Interviewer: The target is ribonuclease P protein component 2. What is the site like?

Designer: It spans helices and neighbouring strands, with a little loop, and offers tryptophans, polar side chains and exposed backbone. Nobody has made or assayed these binders, so every structure and binding effect is a prediction.

Interviewer: The target sequence is: MKRKIRRERQRYILFKIIRDTSSSFSKNEFLNILWKTIWTYYGMKTANKIGLWLIDFNLEKNYGIIRCTHQTKEVMISALSLIRSIDKRRIIFSPIKTSGTIKKLKELIFKNKIKE

The starting design, a 72-residue minibinder, is: SERERREREAEEVLSNMLSNVENQLKFVEKMRRAAQKSSGKEKREIMEAIVEMLERIISQFKEALEEIRDLL

Predicted structure:
């Protein structure tokens, strides 16, 4: 018998990207290190439950929005904070705000709290 | 123009969708290799986790497609 696809309760995390202006990286590089960090520090079961989905990635304005399941919010915050570099480029991801909706996070961005 | 803005948004949603799915499939492959190295109950649990993850990918992919259609 085939199970119905169910919606899990989700959380959105707005994070700031702190880096030297000469340091650049792609969203694929970001996603790769994030998945690796979650697997390495929290294991396969947690990584399977994280529901990781990149919503917005803006290197010019140095912010991103990532989605995860409600129950793994703290894991995602910790994983972002554990990253200190990508291929020897020093980069820090600083969680700023979590929300149940993207709308609230975009209001923060619109109010210039994340702009350069 | 508004049409050009919506098209740019749709392109970004598509780009993000492709990146998300690509990276999640890499993780699924890692889980598949782990299952191949295991047996019994452990293997069954990993296989069930793979199915759960694939179901989530399908759901998220569908949501992204709907967003793209709404923008176009």
């Amino acid at each position: 018998m085939k199970r119905k696809i169910r919606r899990e309760r989700q959380r959105y995390i707005l994070f700031k990207i702190i880096r030297d202006t000469s340091s650049s990286f792609s969203k694929n590089e970001f996603l790769n290190i994030l998945w690796k960090t979650i697997w390495t520090y929290y294991g396969m079961k947690t990584a399977n439950k994280i529901g990781l989905w990149l919503i917005d990635f803006n290197l010019e304005k140095n912010y991103g929005i990532i989605r995860c399941t409600h129950q793994t919010k703290e894991v995602m915050i910790s994983a972002l904070s554990l990253i200190r570099s990508i291929d020897k480029r020093r980069i820090i991801f600083s969680p700023i705000k979590t929300s149940g909706t993207i709308k609230k996070l975009k209001e923060l961005i619109f109010k210039n709290k994340i702009k350069e | 123009s508004e049409r050009e803005r919506r098209e740019r948004e749709a392109e970004e949603v598509l780009s993000n969708m492709l990146s998300n799915v690509e990276n999640q499939l890499k993780f699924v492959e890692k889980m598949r290799r782990a299952a191949q190295k295991s047996s019994g109950k452990e293997k069954r649990e990993i296989m069930e986790a793979i199915v759960e993850m694939l179901e989530r990918i399908i759901s998220q992919f569908k949501e992204a497609l709907e967003e793209i259609r709404d923008l176009l």

Each step modifies the parent sequence, meaning the best design so far. What happens with Glu22Asn, in the binder's first helix?

Designer: Glu22 only grazes the target's Asn28. Predicted binding is weaker after the swap. Asn22 finds no lasting partner, though so faint a contact hardly explains the loss.

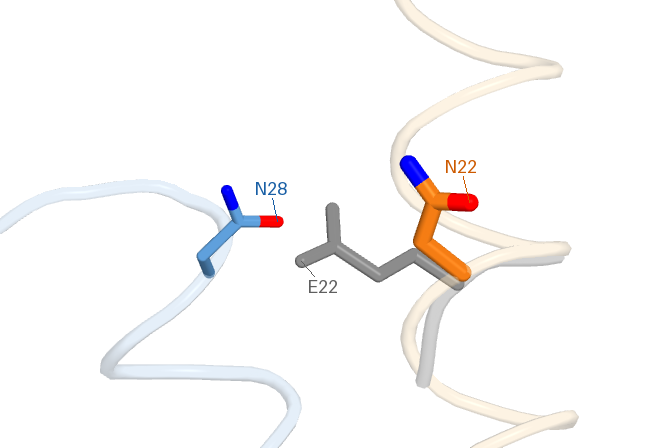
Glu22Asn beside target Asn28, with the old side chain gray, the new one orange and the target's residues blue. Dashes in these pictures mark polar contacts in a single prediction; the text follows the consensus of the predictions, so the two can differ.

Interviewer: And Arg56Asn, in the second helix?

Designer: Arg56 forms a salt bridge with the target's Glu8, hydrogen-bonds to its Asn48 backbone and rests against its Gly51. The swap is a predicted loss. Asn56 merely brushes Asn48, probably lacking the reach and charge to do more, and a new bond from binder Gln60 to target Arg67 does not compensate.

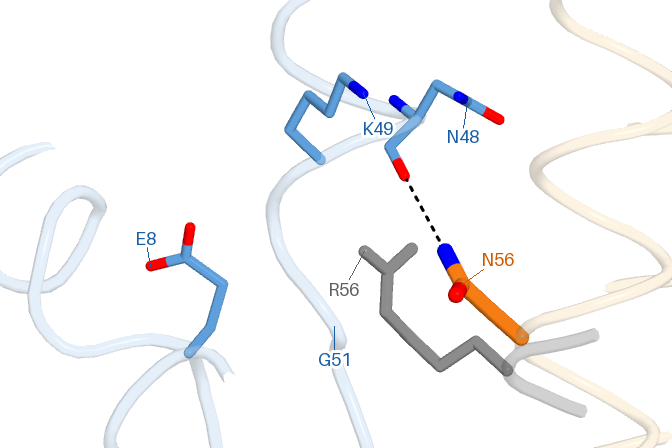
Arg56Asn with target Glu8, Asn48, Lys49 and Gly51.

Interviewer: What about shortening a nearby acid, with Glu52Asp?

Designer: Glu52 hydrogen-bonds to target Asn48. Predicted binding is essentially unchanged, and the parent sequence keeps glutamate. Asp52 forms a salt bridge with target Arg6 instead, apparently an even trade.

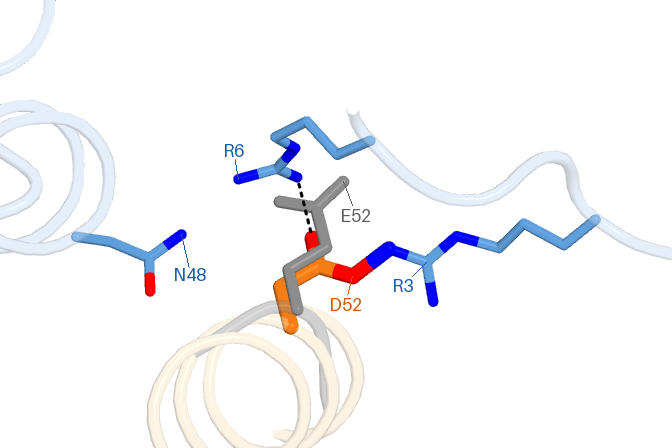
Glu52Asp with target Arg3, Arg6 and Asn48.

Interviewer: How does Phe27Met fare in the first helix?

Designer: The binder's Phe27 lies against target Trp35, Trp39 and Ala47. Methionine is predicted to boost binding and joins the parent sequence. It keeps both tryptophans while giving up Ala47, so a flexible chain may fit those large rings more comfortably than a rigid one.

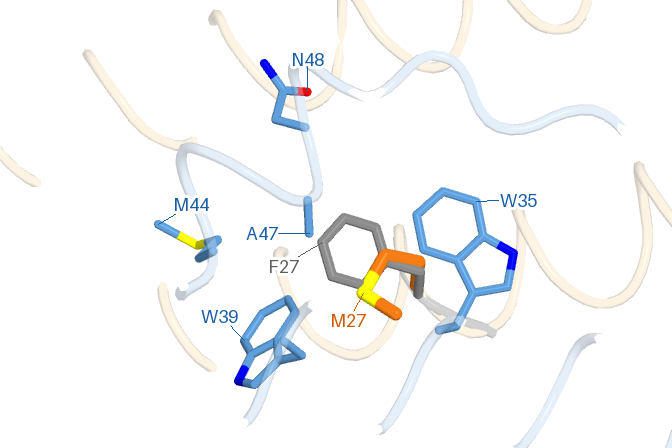
Phe27Met among target residues including Trp35, Trp39 and Ala47.

Interviewer: What does Ser19Ala do?

Designer: Ser19, also in the first helix, touches target Lys27 and hydrogen-bonds to target Asn28. The swap brings a predicted gain and is carried forward. Ala19 retains only the Lys27 contact. Alanine's preference for helices, along with its small nonpolar surface, may outweigh the lost bond.

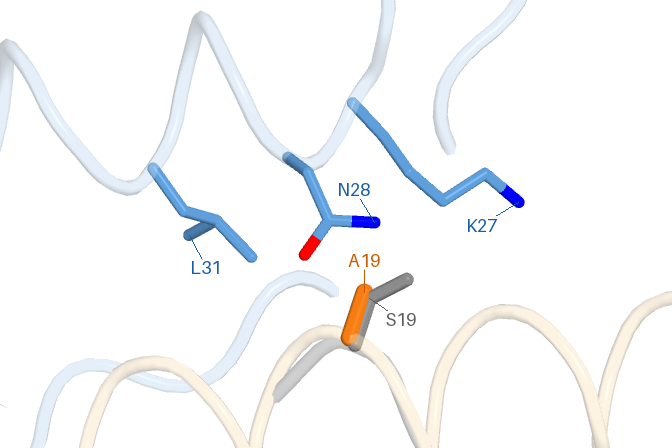
Ser19Ala with target Lys27, Asn28 and Leu31.

Interviewer: Suppose Asn20Trp and Asn23Gln come together.

Designer: Asn20 sits against target Trp53 and Leu54, bonding to the latter's backbone, while Asn23 bonds to target Asn28 and touches Leu31. Predicted binding is far weaker. The binder cannot be placed reliably, so its new contacts are unknown. Tryptophan may be too bulky beside the strand, but the two effects cannot be separated.

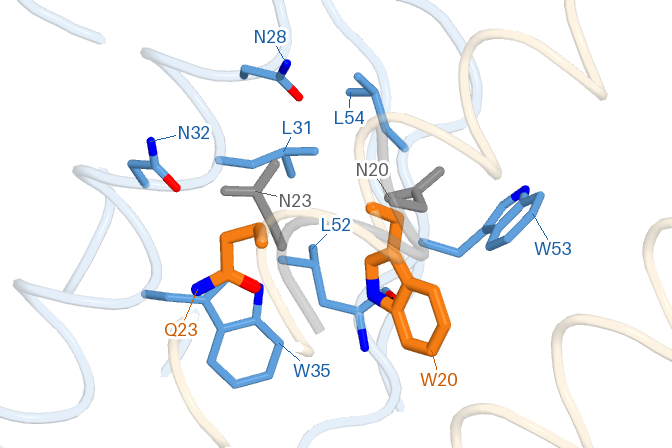
Asn20Trp and Asn23Gln with target residues including Asn28, Leu31, Trp53 and Leu54.

Interviewer: And two tryptophans, Asn23Trp with Lys30Trp?

Designer: Asn23 has those same partners, and Lys30, two turns along, leans on target Trp39. This design is far inferior by the score. Trp23 keeps its partners and adds target Asn32 and Trp35, and Trp30 still meets Trp39, while binder Arg56 leaves target Gly51. The contacts do not explain so large a drop, though crowding is possible.

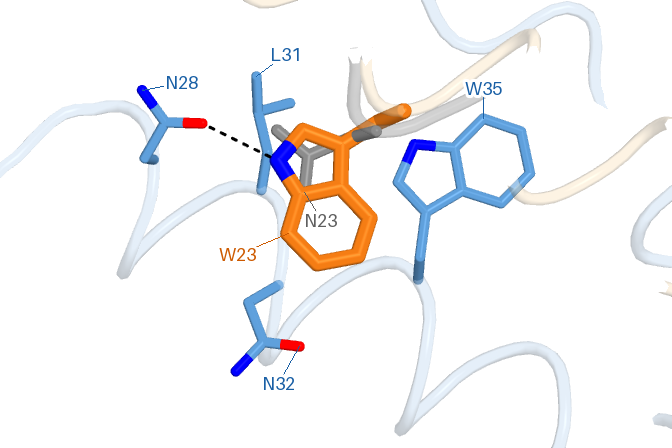
Asn23Trp with target Asn28, Leu31, Asn32 and Trp35.

Interviewer: What of Ile46Val with Met53Ile, in the second helix?

Designer: Ile46 touches target Met44, and Met53 reaches target Trp35. The pair gives a large predicted loss. Val46 still meets Met44, but Ile53 lies against target Asn48 instead of the tryptophan. Lost reach is a plausible cause, although neither swap is isolated.

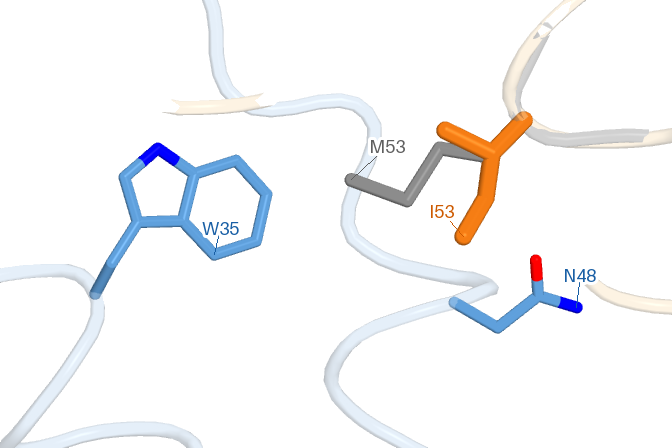
Met53Ile with target Trp35 and Asn48.

Interviewer: How about Asn16Ala with Glu55Leu?

Designer: Asn16, in the first helix, hydrogen-bonds to the target's Lys27 and Ile55 backbone. Glu55, in the second, has no stable partner on the target. Together the swaps are predicted to diminish binding sharply. Ala16 touches Lys27 but makes neither bond, and Leu55 stays out of contact. I suspect the missing bonds, without ruling out an indirect effect of the leucine.

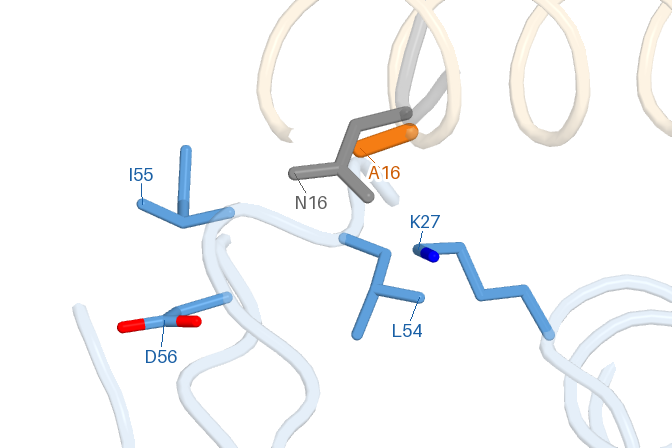
Asn16Ala with target Lys27, Leu54, Ile55 and Asp56.

Interviewer: What follows from Ala19Thr plus Met31Tyr?

Designer: Ala19 rests on target Lys27, and Met31, farther along that helix, contacts target Trp39, Met44 and Asn48. Predicted binding is much weaker. Thr19 makes only glancing contacts, while Tyr31 keeps its neighbours and adds backbone bonds to Met44 and Asn48. However, binder Gln24 and Met53 both lose target Trp35, and binder Ser15 loses its bond to Lys27. The extra bulk may shift the binder out of its seat.

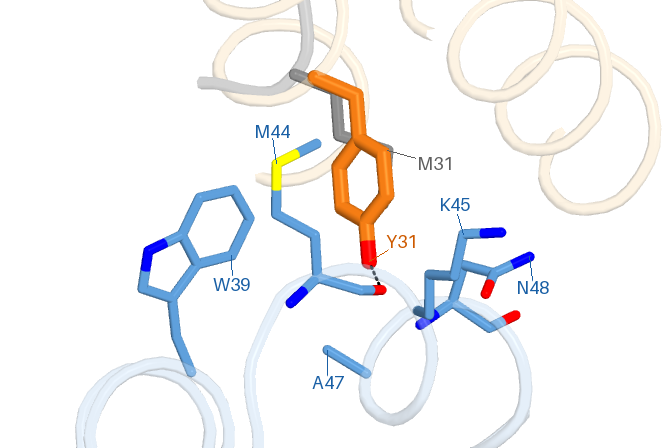
Met31Tyr with target residues including Trp39, Met44 and Asn48.

Interviewer: Asn20Gln adds just one methylene. Does it matter?

Designer: Asn20 is the residue against target Trp53 and Leu54, bonded to the strand backbone. The predicted loss is large. Gln20 preserves those contacts, but binder Asn16 moves its backbone bond from target Ile55 to Leu54, and binder Ser15 no longer bonds to target Lys27. The longer amide seems to hold its place at its neighbours' expense.

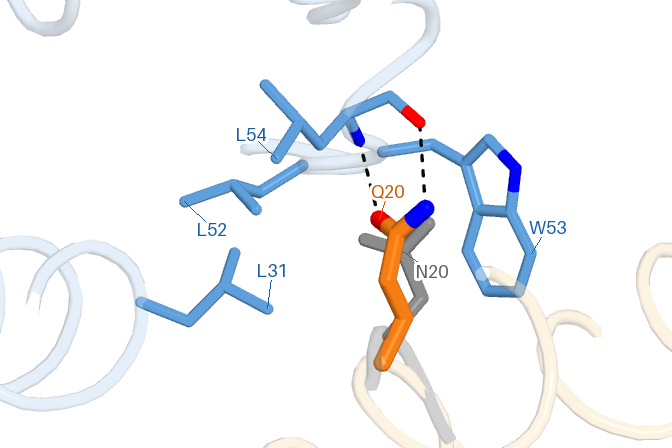
Asn20Gln with target Leu31, Leu52, Trp53 and Leu54.

Interviewer: And the same extension one turn earlier, Asn16Gln?

Designer: Asn16 links target Lys27 and the Ile55 backbone. Glutamine is inferior by the score. It touches Lys27 but forms neither hydrogen bond, suggesting that the amide has to sit at asparagine's distance from the helix.

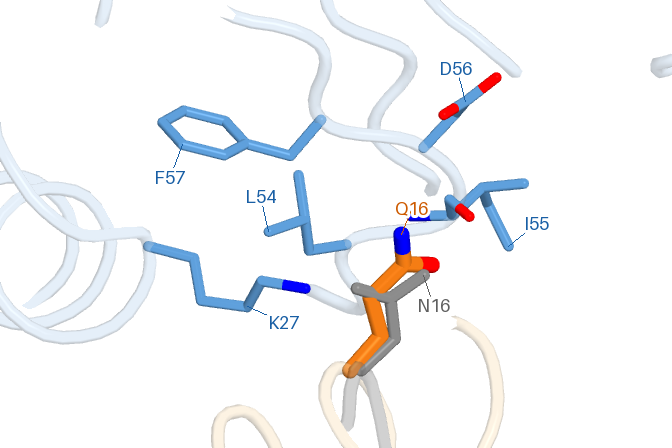
Asn16Gln with target residues including Lys27 and Ile55.

Interviewer: What about two leucines, Lys30Leu and Met53Leu?

Designer: Lys30 and Met53 rest on target Trp39 and Trp35, respectively. This step is a predicted loss. Leu30 hardly reaches Trp39, and Leu53 loses Trp35, with a backbone hydrogen bond to target Asn48 appearing instead. Leucine may be too short at either position, or both.

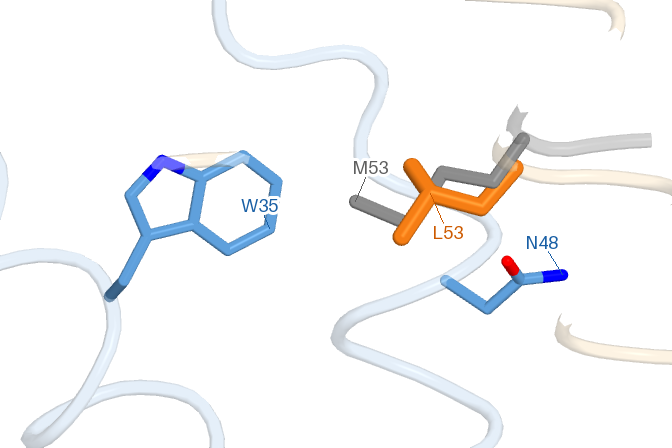
Met53Leu with target Trp35 and Asn48.

Interviewer: How does Ala19Leu compare?

Designer: Ala19 contacts just Lys27 on the target. Leucine is predicted to diminish binding. It adds contact with target Asn28 and Leu31, but binder Ser15 and Asn16 both lose their bonds to Lys27. A larger side chain here probably disturbs that polar network.

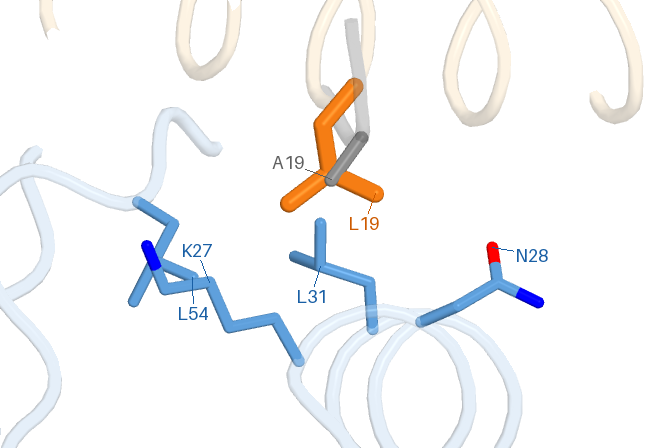
Ala19Leu with target Lys27, Asn28, Leu31 and Leu54.

Interviewer: What if Glu12Lys and Met53Arg add positive charge to both helices?

Designer: Glu12 forms a salt bridge with target Lys27, though it lies near the like-charged Asp56, and Met53 meets target Trp35. Predicted binding is weaker. Lys12 has no persistent partner. Arg53 leaves Trp35 to bond with the target backbone at Ala47, Asn48 and Ile50, while binder Gln24, Glu52 and Arg56 lose hydrogen bonds. The new bonds apparently do not repay what the pair gives up.

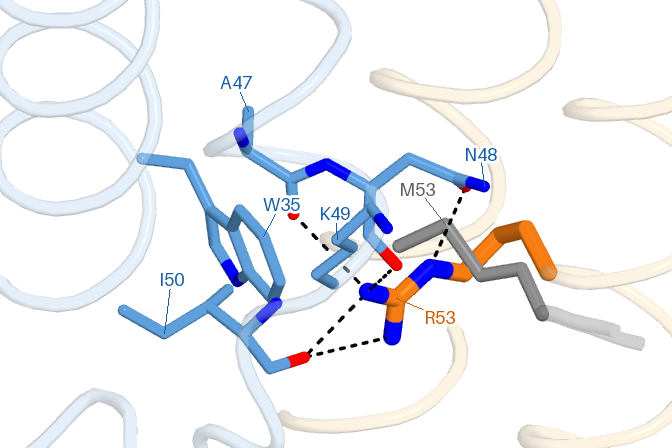
Met53Arg with target residues including Trp35, Ala47, Asn48 and Ile50.

Interviewer: And Gln24Arg, midway along the first helix?

Designer: Gln24 touches the target's Trp35 and Trp53 and bonds to its Leu52 backbone. Arginine is far inferior by the score. It keeps Trp35 and the bond, but both it and binder Val21 lose Trp53. A longer, charged side chain may disrupt the packing around that ring.

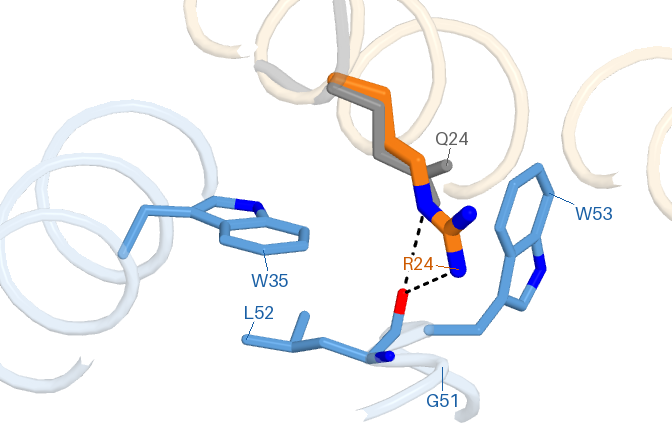
Gln24Arg with target Trp35, Gly51, Leu52 and Trp53.

Interviewer: What is the effect of Glu52Pro?

Designer: Glu52 has its hydrogen bond to target Asn48. Proline brings a predicted loss and only skims that residue. Aspartate also gives up the bond, without a penalty, so the likelier causes are the lack of a replacement interaction and proline's tendency to distort a helix.

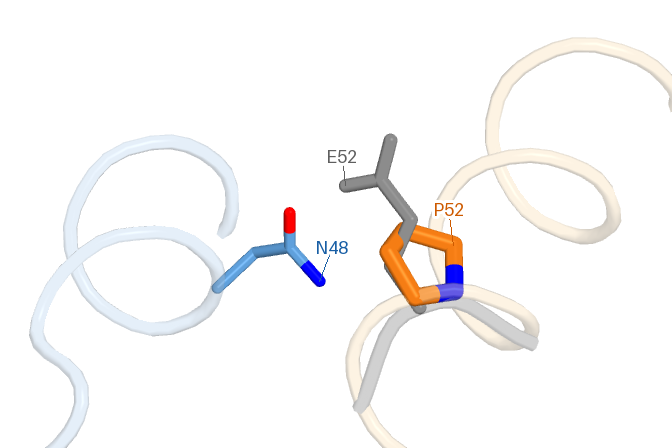
Glu52Pro beside target Asn48.

Interviewer: How do Asn16Ser and Met27Gln do together?

Designer: Asn16 bonds to target Lys27 and Ile55, while Met27 lies against target Trp35 and Trp39. Predicted binding is weaker. Ser16 makes only faint contacts, and Gln27 touches Trp35 and hydrogen-bonds to Trp39. Serine may be too short, glutamine too polar for the rings, or both.

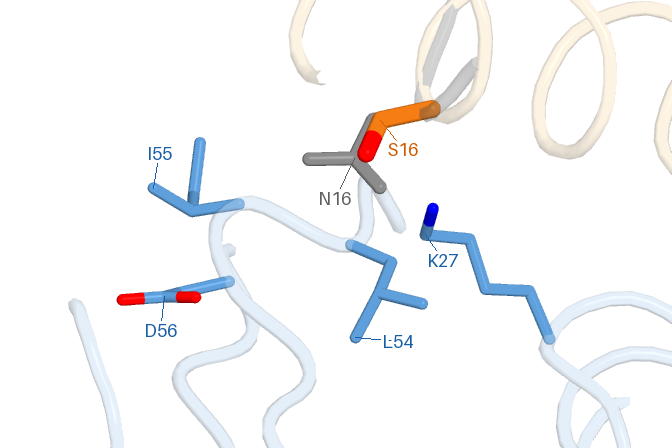
Asn16Ser with target Lys27, Leu54, Ile55 and Asp56.

Interviewer: And Asn23Val with Ala49Met?

Designer: Asn23 bonds to target Asn28 and touches Leu31, while Ala49, in the second helix, touches target Asn48. The pair is superior by the score, and both swaps enter the parent sequence. Val23 meets target Leu31, Asn32 and Trp35, and Met49 spans target Met44, Lys45 and Asn48. Binder Glu22 now bonds to Asn28, and binder Ala34 reaches Met44. Broader nonpolar contact probably helps, though neither swap can take the credit alone.

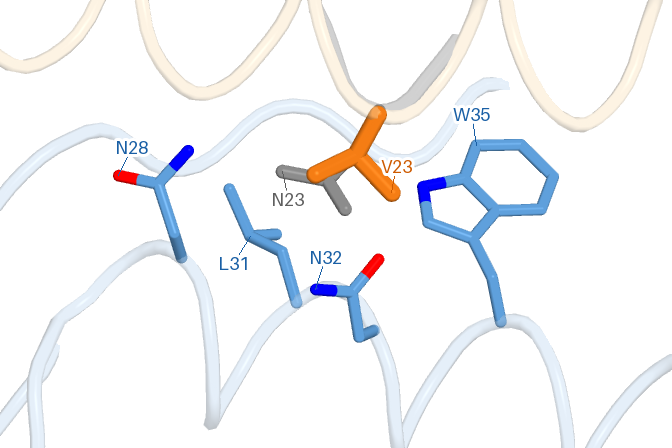
Asn23Val with target Asn28, Leu31, Asn32 and Trp35.

Interviewer: Which design ranks highest overall?

Designer: The one carrying Ser19Ala, Asn23Val, Phe27Met and Ala49Met. Its predicted binding is far stronger than the starting design's, and its interface is modelled with confidence.

Its sequence is: SERERREREAEEVLSNMLANVEVQLKMVEKMRRAAQKSSGKEKREIMEMIVEMLERIISQFKEALEEIRDLL

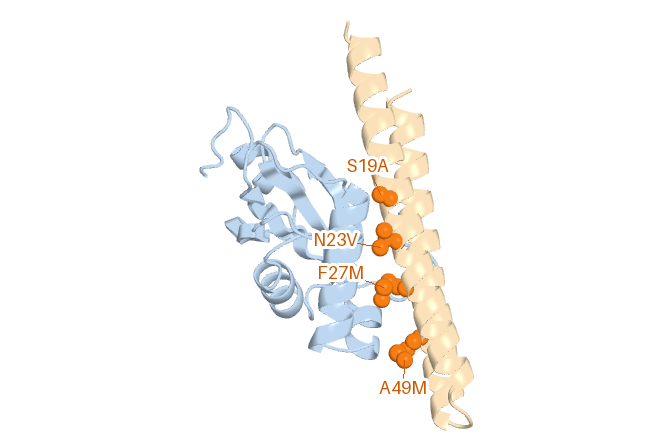
The whole final complex, with the target pale blue, the binder pale orange and the side chains that differ from the start as orange spheres.

Interviewer: So what does this target want from a binder?

Designer: Along the target's exposed backbone from Leu52 to Ile55, the predictions favor amides of particular lengths: binder Asn16, Asn20 and Gln24. Beside target Lys27 they favor a small alanine at binder position 19, leaving room for the polar contacts of binder Glu12, Ser15 and Asn16.

Around the target's Trp35, Trp39 and Met44, they favor flexible nonpolar side chains, with methionines at binder positions 27, 31, 49 and 53 and a compact valine at 23, although only position 27 is judged alone. Binder Met17, Val21 and Gln60 help cover target Trp53. At the edge, the predictions favor the long, positive Arg56 reaching target Glu8, prefer glutamate to asparagine at binder position 22, and accept either acid at 52.

They disfavor longer side chains at binder positions 16, 20 and 24, bulk at 19, proline at 52, and combinations that pull position 53 away from target Trp35. Extra contacts tend to accompany a predicted gain only when the existing backbone bonds and most of the tryptophan packing survive.